Antibody Fv design against a Nitrospira CsbD family protein

The target was a CsbD family protein from Nitrospira: MYNEDQFYGNWKQLKGALKENWGEFTDDDLLAIEGRTDRFEGKLQERYGERKEEVRAWVDEWLENHPYDARDQKN

The starting Fv, numbered sequentially along each chain, was: VH: EVQLLESGGGLVQPGGSLRLSCAASGFDLDKFPMNWVRQAPGKGLEWVSSIAASTDKTYYADSLKGRFTISRDNSKNTLYLQMNSLRAEDTAVYYCARGTILALDIWGQGTLVTVSS VL: QSVLTQPPSASGTPGQRVTISCTGTSSNIRRRRFFSWYQQLPGTAPKLLIYGKNFRSSGVPNRFSGSKSGTSASLAISGLRSEDFADYYCGTSNNNSTIRVFGGGTRLEIK

Folding the sequences together gives this model.
Amino acid sequence: MYNEDQFYGNWKQLKGALKENWGEFTDDDLLAIEGRTDRFEGKLQERYGERKEEVRAWVDEWLENHPYDARDQKN
Amino acid sequence: EVQLLESGGGLVQPGGSLRLSCAASGFDLDKFPMNWVRQAPGKGLEWVSSIAASTDKTYYADSLKGRFTISRDNSKNTLYLQMNSLRAEDTAVYYCARGTILALDIWGQGTLVTVSS
Amino acid sequence: QSVLTQPPSASGTPGQRVTISCTGTSSNIRRRRFFSWYQQLPGTAPKLLIYGKNFRSSGVPNRFSGSKSGTSASLAISGLRSEDFADYYCGTSNNNSTIRVFGGGTRLEIK
Repeated sequence: MYNEDQFYGNWKQLKGALKENWGEFTDDDLLAIEGRTDRFEGKLQERYGERKEEVRAWVDEWLENHPYDARDQKN
Repeated sequence: EVQLLESGGGLVQPGGSLRLSCAASGFDLDKFPMNWVRQAPGKGLEWVSSIAASTDKTYYADSLKGRFTISRDNSKNTLYLQMNSLRAEDTAVYYCARGTILALDIWGQGTLVTVSS
Repeated sequence: QSVLTQPPSASGTPGQRVTISCTGTSSNIRRRRFFSWYQQLPGTAPKLLIYGKNFRSSGVPNRFSGSKSGTSASLAISGLRSEDFADYYCGTSNNNSTIRVFGGGTRLEIK
């Protein structure tokens, strides 16, 4: 499971990347997630079911290659 | 059953043009990134181009600069590769493939393009 | 620029375990944690075997497995069978998910 702070801190960019790679997520799904991993997991199960592990692996790889920049950490 | 079927390959002279098609069945093309990958005779796999899911953002290998155009027609559930200014080194089997950065999970059978005088 | 390096060939006898390496040489490729693996039987299209951390594509036997250490990935095949004679490719992409990269391929021969 990916780190909550990394997921939240990267959400703006990750949202765009999810839309481009995992088209079962709707725009409303992506808006509802708001960078929260618990909401992402709910939508992931709803849209991908048994394929959810594939999407998780993709998100984990994506986050590994987009390290969280503390200077972008403004609430 | 999920399937990809390429067509449109053939013999073409250097400098010529050719459009490849890839018909998808069993899934909606706009839900997945779609890719073209080629393989020259006796050689390895080479990524050519991708088009993003949901958006029509496109990506190309640097070596192809401006000569090839990937597109799709969602009403026909078909992916295209327009190839212009063809060269001998473009001779290859061209595969369409569905998938993301992690995995190309569905491949077509390929269509052969031969560029020769 | 840099791509994935694979040995051009590997060999084994039925029942053996073999590994095929896939090594990234650039900083962008060194950051990749996950690699995909493809089998290409003679005269056929490539087929996905392994992706993500170590997930097998549907229908792929559990004698195929993947691993990764630093910038290097490995495909392991245990219990070798004659039908495993094929070319094997690794693949990954850059940080922006925009460029796909394949290794040069490894021809696996079964003696």

All structures and outcomes described here were computed, not measured.

1. The first candidate carried heavy L102Y, replacing a CDR-H3 leucine that lay against target Trp58. The change was predicted to diminish binding. No reliable model of the complex emerged, so the tyrosine's contacts were unknown, although its larger, hydroxyl-bearing ring may have fitted poorly beside the tryptophan.

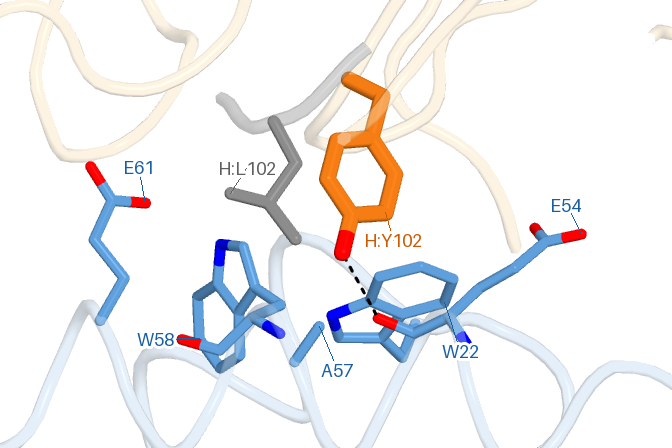
Heavy L102Y is shown near target Trp22, Glu54, Trp58 and Glu61, with the old side chain gray, the new one orange and target residues blue. Throughout, dashed lines are the polar contacts of just the one model drawn; the description keeps to bonds found in a majority of the models.

2. Heavy K31I + light F55Y altered two loops. Heavy Lys31 in CDR-H1 had formed a backbone-to-backbone hydrogen bond with target Gly23, and light Phe55 in CDR-L2 had rested against target Glu53. This candidate scored below the starting design. Its placement on the target was uncertain, and neither change could be singled out.

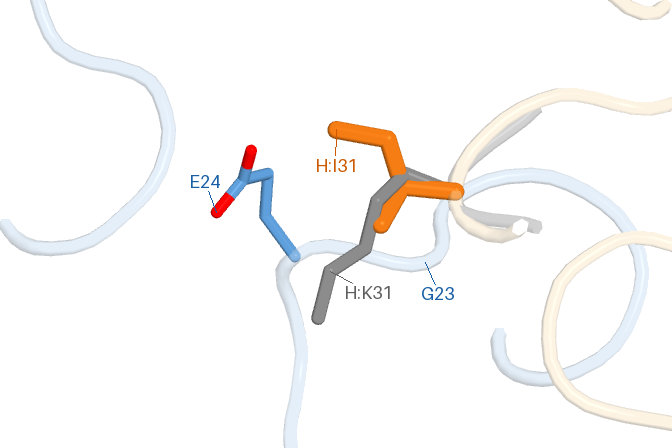
Heavy K31I is shown with target Gly23 and Glu24.

3. Heavy R98I removed a positive charge from the base of CDR-H3, where the arginine had made no lasting contact with the target. It was computed to be unfavorable. No dependable binding geometry was found, but an arginine at this position often supports the loop, and that role may have been lost.

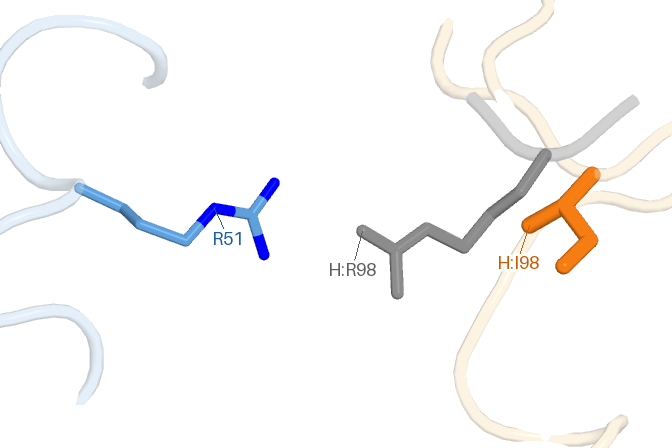
Heavy R98I is shown with target Arg51.

4. Heavy K31S, made alone, shortened the residue whose backbone bonded to target Gly23. The candidate was predicted to bind more weakly and could not be modelled reliably on the target. Because serine could offer the same backbone bond, the lysine side chain probably mattered too, perhaps by attracting nearby target Glu24.

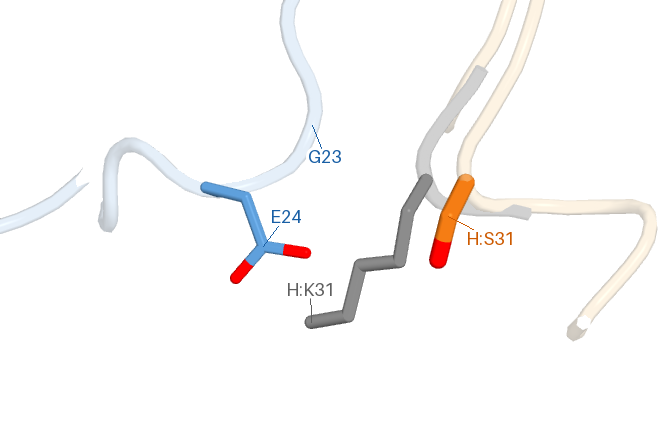
Heavy K31S is shown beside target Gly23 and Glu24.

5. Heavy T100I + light R32L introduced two hydrophobic side chains. Heavy Thr100 had touched target Trp22, while light Arg32 in CDR-L1 had formed a salt bridge with target Glu61 and met Asn65. The candidate scored about level with the starting design and was set aside. The isoleucine only grazed target Arg51 and Glu54, and the leucine found no regular partner. New contacts from heavy Ile101 to target Glu54 and light Phe34 to target Trp58 may have offset the losses.

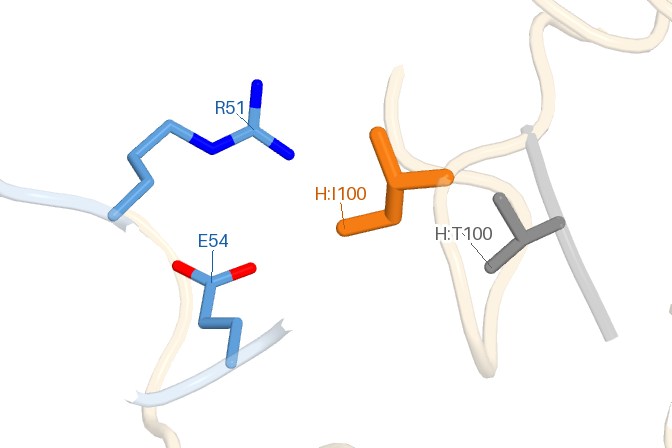
Heavy T100I is shown with target Arg51 and Glu54, the old binder superimposed on the new pose.

6. Heavy D105A removed a CDR-H3 carboxylate that had no persistent target contact. The candidate came out behind in the prediction, without a trustworthy model of the complex. The negative charge may have supported the loop or complemented nearby target Arg51.

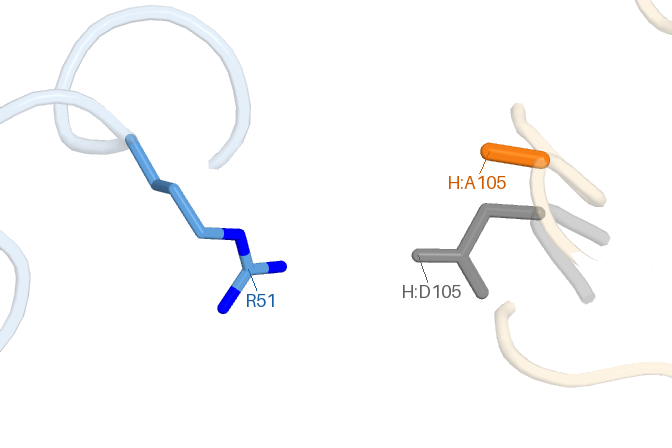
Heavy D105A is shown with target Arg51.

7. Light N95V replaced a CDR-L3 asparagine that had leaned against target Asn65. The change was predicted to boost binding, and this candidate became the best design so far. Valine contacted target Glu61, Trp62 and Asn65, with a backbone-mediated hydrogen bond to Trp58. A compact nonpolar group apparently suited this helical surface, enough to outweigh the loss of the heavy Tyr59 hydrogen bond to target Glu20 and the light Arg33 salt bridge to target Glu64.

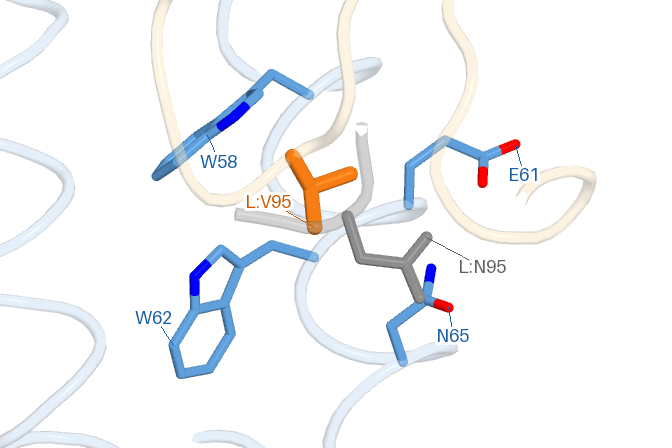
Light N95V is shown with target Trp58, Glu61, Trp62 and Asn65, the old binder superimposed on the new pose.

8. Light T98L changed another CDR-L3 residue, a threonine that had only brushed target Asn21. The candidate was predicted to bind much more tightly and became the best design so far. Leucine itself merely skimmed target Glu20 and Asn21, which did not explain so large a gain. Heavy Leu102 now reached target Trp22, suggesting an indirect effect on how the loops settled.

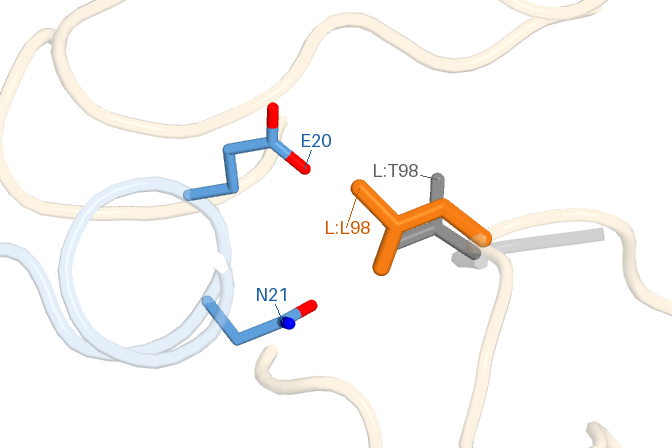
Light T98L is shown with target Glu20 and Asn21.

9. Light Y51R replaced a framework tyrosine that lay against target Glu54 and hydrogen-bonded to it. The change was computed to be strongly unfavorable. Arginine kept the contact and formed a salt bridge with Glu54, but also brought its positive charge close to target Arg51. Repulsion, together with the loss of the rigid ring, probably cost more than the salt bridge returned.

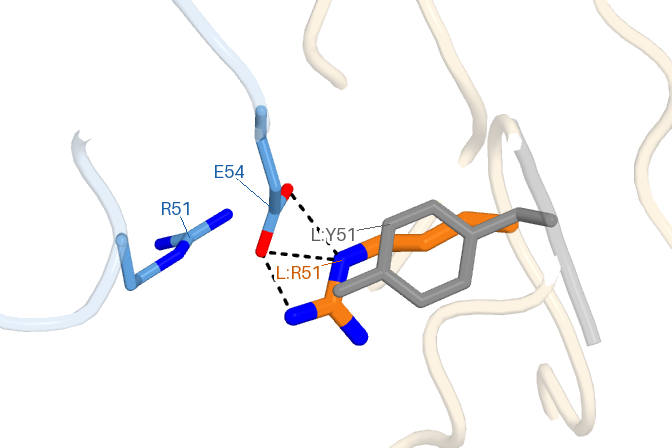
Light Y51R is shown with target Arg51 and Glu54.

10. The next candidate combined heavy S54K + light F34N. Heavy Ser54 in CDR-H2 had touched target Lys19, and light Phe34 in CDR-L1 had covered target Trp58 and Glu61. It scored far below the best design so far. The lysine met target Lys19 and bonded to the Gly23 backbone, while the asparagine made only a hydrogen bond to target Glu61. Heavy Lys57 also lost a salt bridge with target Glu20. Uncovering Trp58 was a plausible cause, although the two changes were not separated.

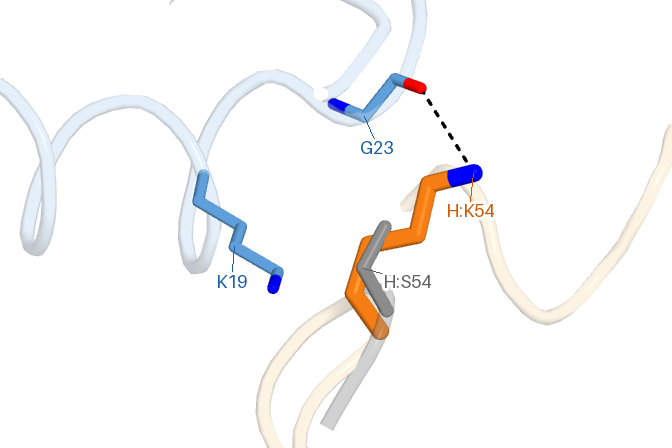
Heavy S54K is shown with target Lys19 and Gly23.

11. Heavy Y59W enlarged a CDR-H2 residue that by then made only glancing contact with target Glu20. Predicted binding was essentially unchanged, and the tyrosine was retained. Tryptophan touched Glu20 just as lightly, so the bigger ring apparently found nothing more to cover.

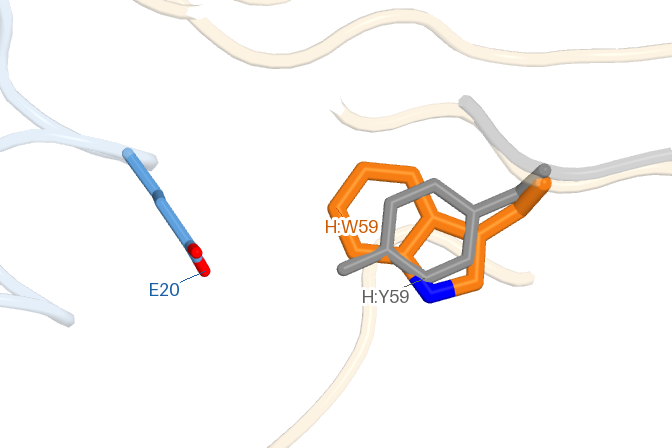
Heavy Y59W is shown with target Glu20.

12. In heavy S54N + light K53R, the serine beside target Lys19 was changed along with a CDR-L2 lysine that had scarcely reached target Ala57. The candidate came out ahead in the prediction and became the best design so far. Asparagine kept the Lys19 contact and added a hydrogen bond to its backbone. Arginine lay along target Ala57 and Asp60 and formed salt bridges with Asp60 and Glu61, its broad charged tip well matched to this acidic helix. Either change, or both, could have supplied the gain.

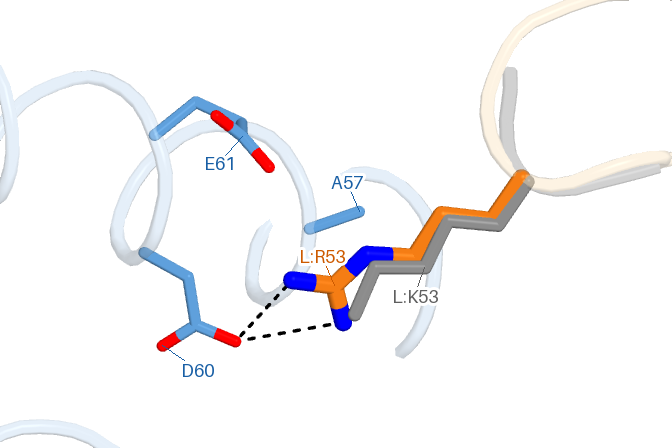
Light K53R is shown with target Ala57, Asp60 and Glu61.

13. Heavy K31Q + light F34Y revisited two positions. Heavy Lys31 now had a salt bridge to target Glu24 as well as its Gly23 contacts, and light Phe34 sat against target Ala57, Trp58 and Glu61. The pair was predicted to diminish binding sharply. Glutamine preserved the backbone bond but reduced the salt bridge to a hydrogen bond. Tyrosine left Ala57 and Trp58 for target Trp62 and Asn65, keeping Glu61 and bonding to the Trp62 backbone. Both the lost charge and the displaced ring may have contributed.

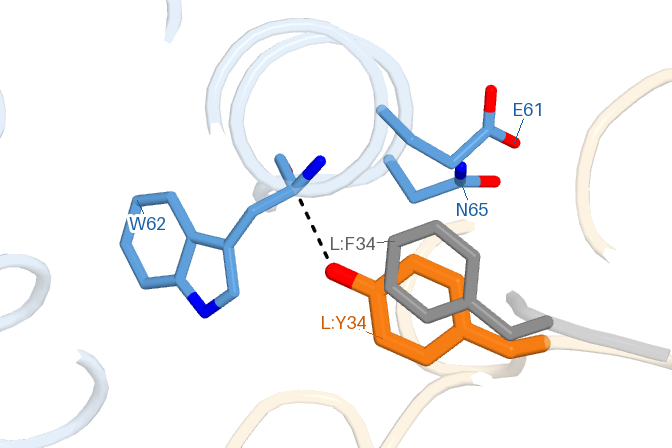
Light F34Y is shown with target Glu61, Trp62 and Asn65, the old binder superimposed on the new pose.

14. Heavy I101W + L102K altered the tip of CDR-H3, where isoleucine had contacted target Asn21, Trp22 and Trp58, and leucine had contacted target Trp22 and Glu54. The candidate was predicted to bind far more weakly. The new tryptophan met target Trp22, Ala57 and Trp58, and the lysine turned to form a salt bridge with target Glu61. Light Phe34 lost its hold on Ala57 and Trp58, suggesting that the added bulk or charge had disrupted the nonpolar center.

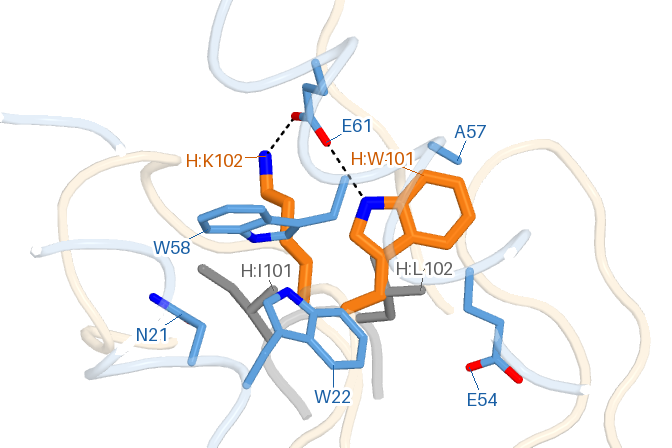
Heavy I101W + L102K is shown with target Asn21, Trp22, Glu54, Trp58 and Glu61.

15. Light R33K exchanged one positive residue for another in CDR-L1, where the arginine no longer engaged the target consistently. The change was computed to be roughly neutral and was not kept. Lysine formed salt bridges with target Glu61 and Glu64, but such pairs may have been worth little if exposed to water.

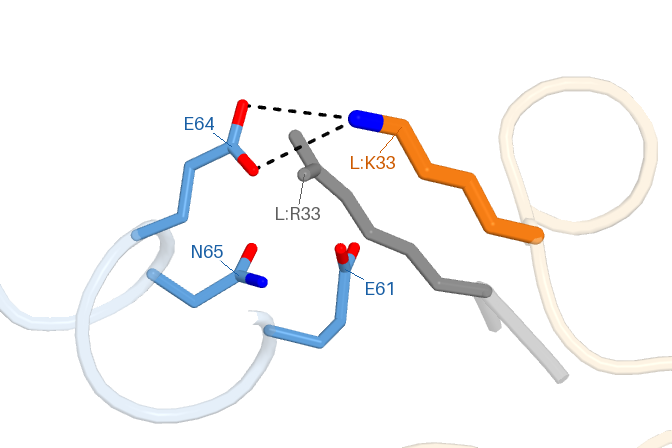
Light R33K is shown with target Glu61, Glu64 and Asn65.

16. Light F34Y was next made alone, adding a hydroxyl to the ring that touched target Ala57, Trp58 and Glu61. This candidate fell far behind in the prediction. Tyrosine retained only the Glu61 contact, and light Arg53 also lost Ala57. The site apparently had little tolerance for a polar group, consistent with the earlier tyrosine and asparagine candidates.

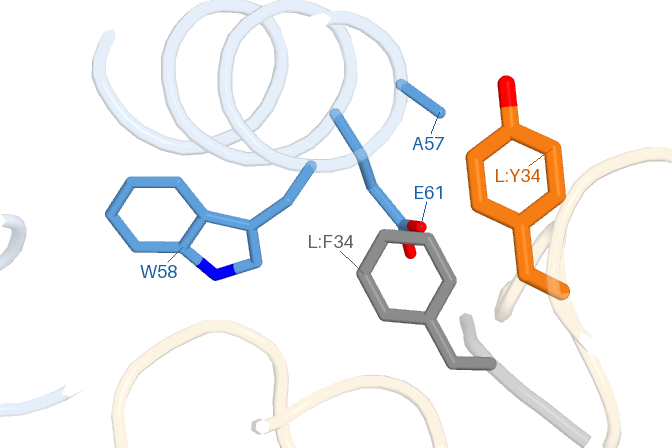
Light F34Y is shown with target Ala57, Trp58 and Glu61.

17. Heavy F32Y + L102R changed a CDR-H1 phenylalanine at the fringe of target Glu24 and Arg51, together with the leucine against target Trp22 and Glu54. The combination was computed to be highly unfavorable. Tyrosine hydrogen-bonded to target Arg51, and arginine met target Trp58 and paired with Glu61. However, the antibody shifted, and light Phe34 again lost Ala57 and Trp58. The resemblance to the L102K candidate pointed toward the charge at heavy position 102, without isolating it.

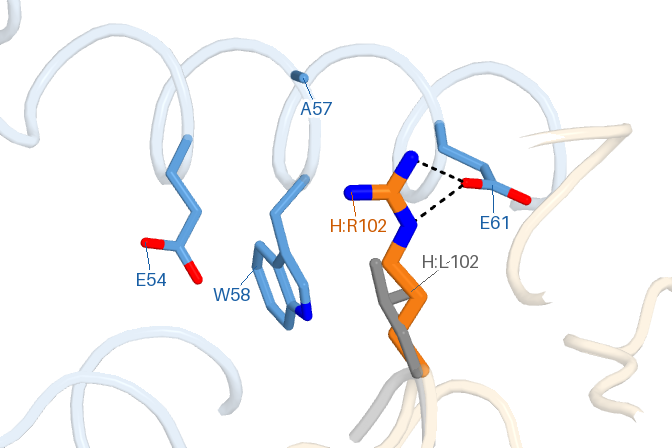
Heavy L102R is shown with target Glu54, Ala57, Trp58 and Glu61, the old binder superimposed on the new pose.

18. Heavy I101P + D105E replaced the isoleucine against target Asn21, Trp22 and Trp58 and lengthened the aspartate that had remained out of steady contact. The candidate scored above the best design so far, and both changes were kept. Proline preserved all three contacts and may have stiffened the loop. Glutamate reached a salt bridge with target Arg51, despite approaching the like-charged Glu54. Heavy Leu102 gained target Trp58, while light Val95 lost its hydrogen bond to that residue. The separate contributions were unresolved.

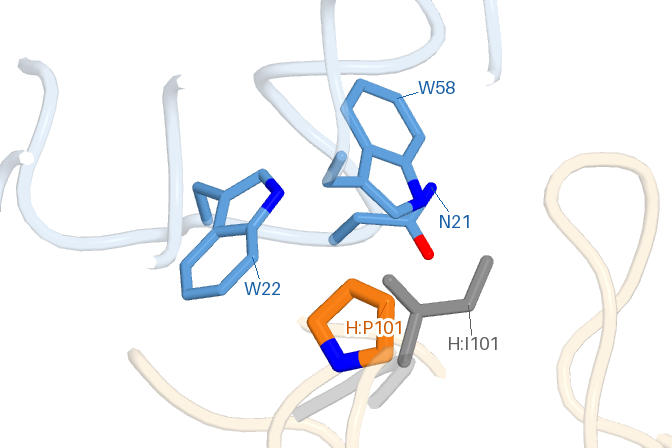
Heavy I101P is shown with target Asn21, Trp22 and Trp58.

The best design overall carried heavy S54N + I101P + D105E and light K53R + N95V + T98L. It had a confidently modelled interface and was predicted to bind far more tightly than the starting design.

Its sequence was: VH: EVQLLESGGGLVQPGGSLRLSCAASGFDLDKFPMNWVRQAPGKGLEWVSSIAANTDKTYYADSLKGRFTISRDNSKNTLYLQMNSLRAEDTAVYYCARGTPLALEIWGQGTLVTVSS VL: QSVLTQPPSASGTPGQRVTISCTGTSSNIRRRRFFSWYQQLPGTAPKLLIYGRNFRSSGVPNRFSGSKSGTSASLAISGLRSEDFADYYCGTSNVNSLIRVFGGGTRLEIK

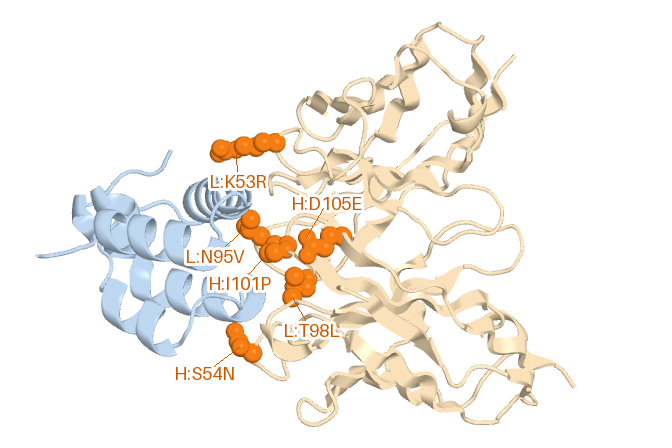
The final complex is shown with the target pale blue, the binder pale orange and the side chains that differ from the start as orange spheres.

Against this target, the predictions favored a nonpolar center over target Trp22, Ala57 and Trp58, supplied by proline at heavy 101, leucine at heavy 102 and phenylalanine at light 34. Valine at light 95 extended the cover toward target Trp62, and leucine at light 98 helped greatly despite little direct contact.

Around that center, the favored designs had well-placed polar partners: heavy Lys31 near target Gly23 and Glu24, heavy Asn54 at the target Lys19 backbone, light Tyr51 at target Glu54, light Arg53 at target Asp60, and heavy Glu105 at target Arg51. Several of these arose in paired changes, leaving their individual value uncertain.

The predictions argued against polar replacements at light 34, aromatic or positive residues at heavy 102, arginine at light 51, and removal of the charges at heavy 31, 98 and 105. Extra salt bridges were not enough in themselves, particularly when they came at the expense of the contacts around target Trp58.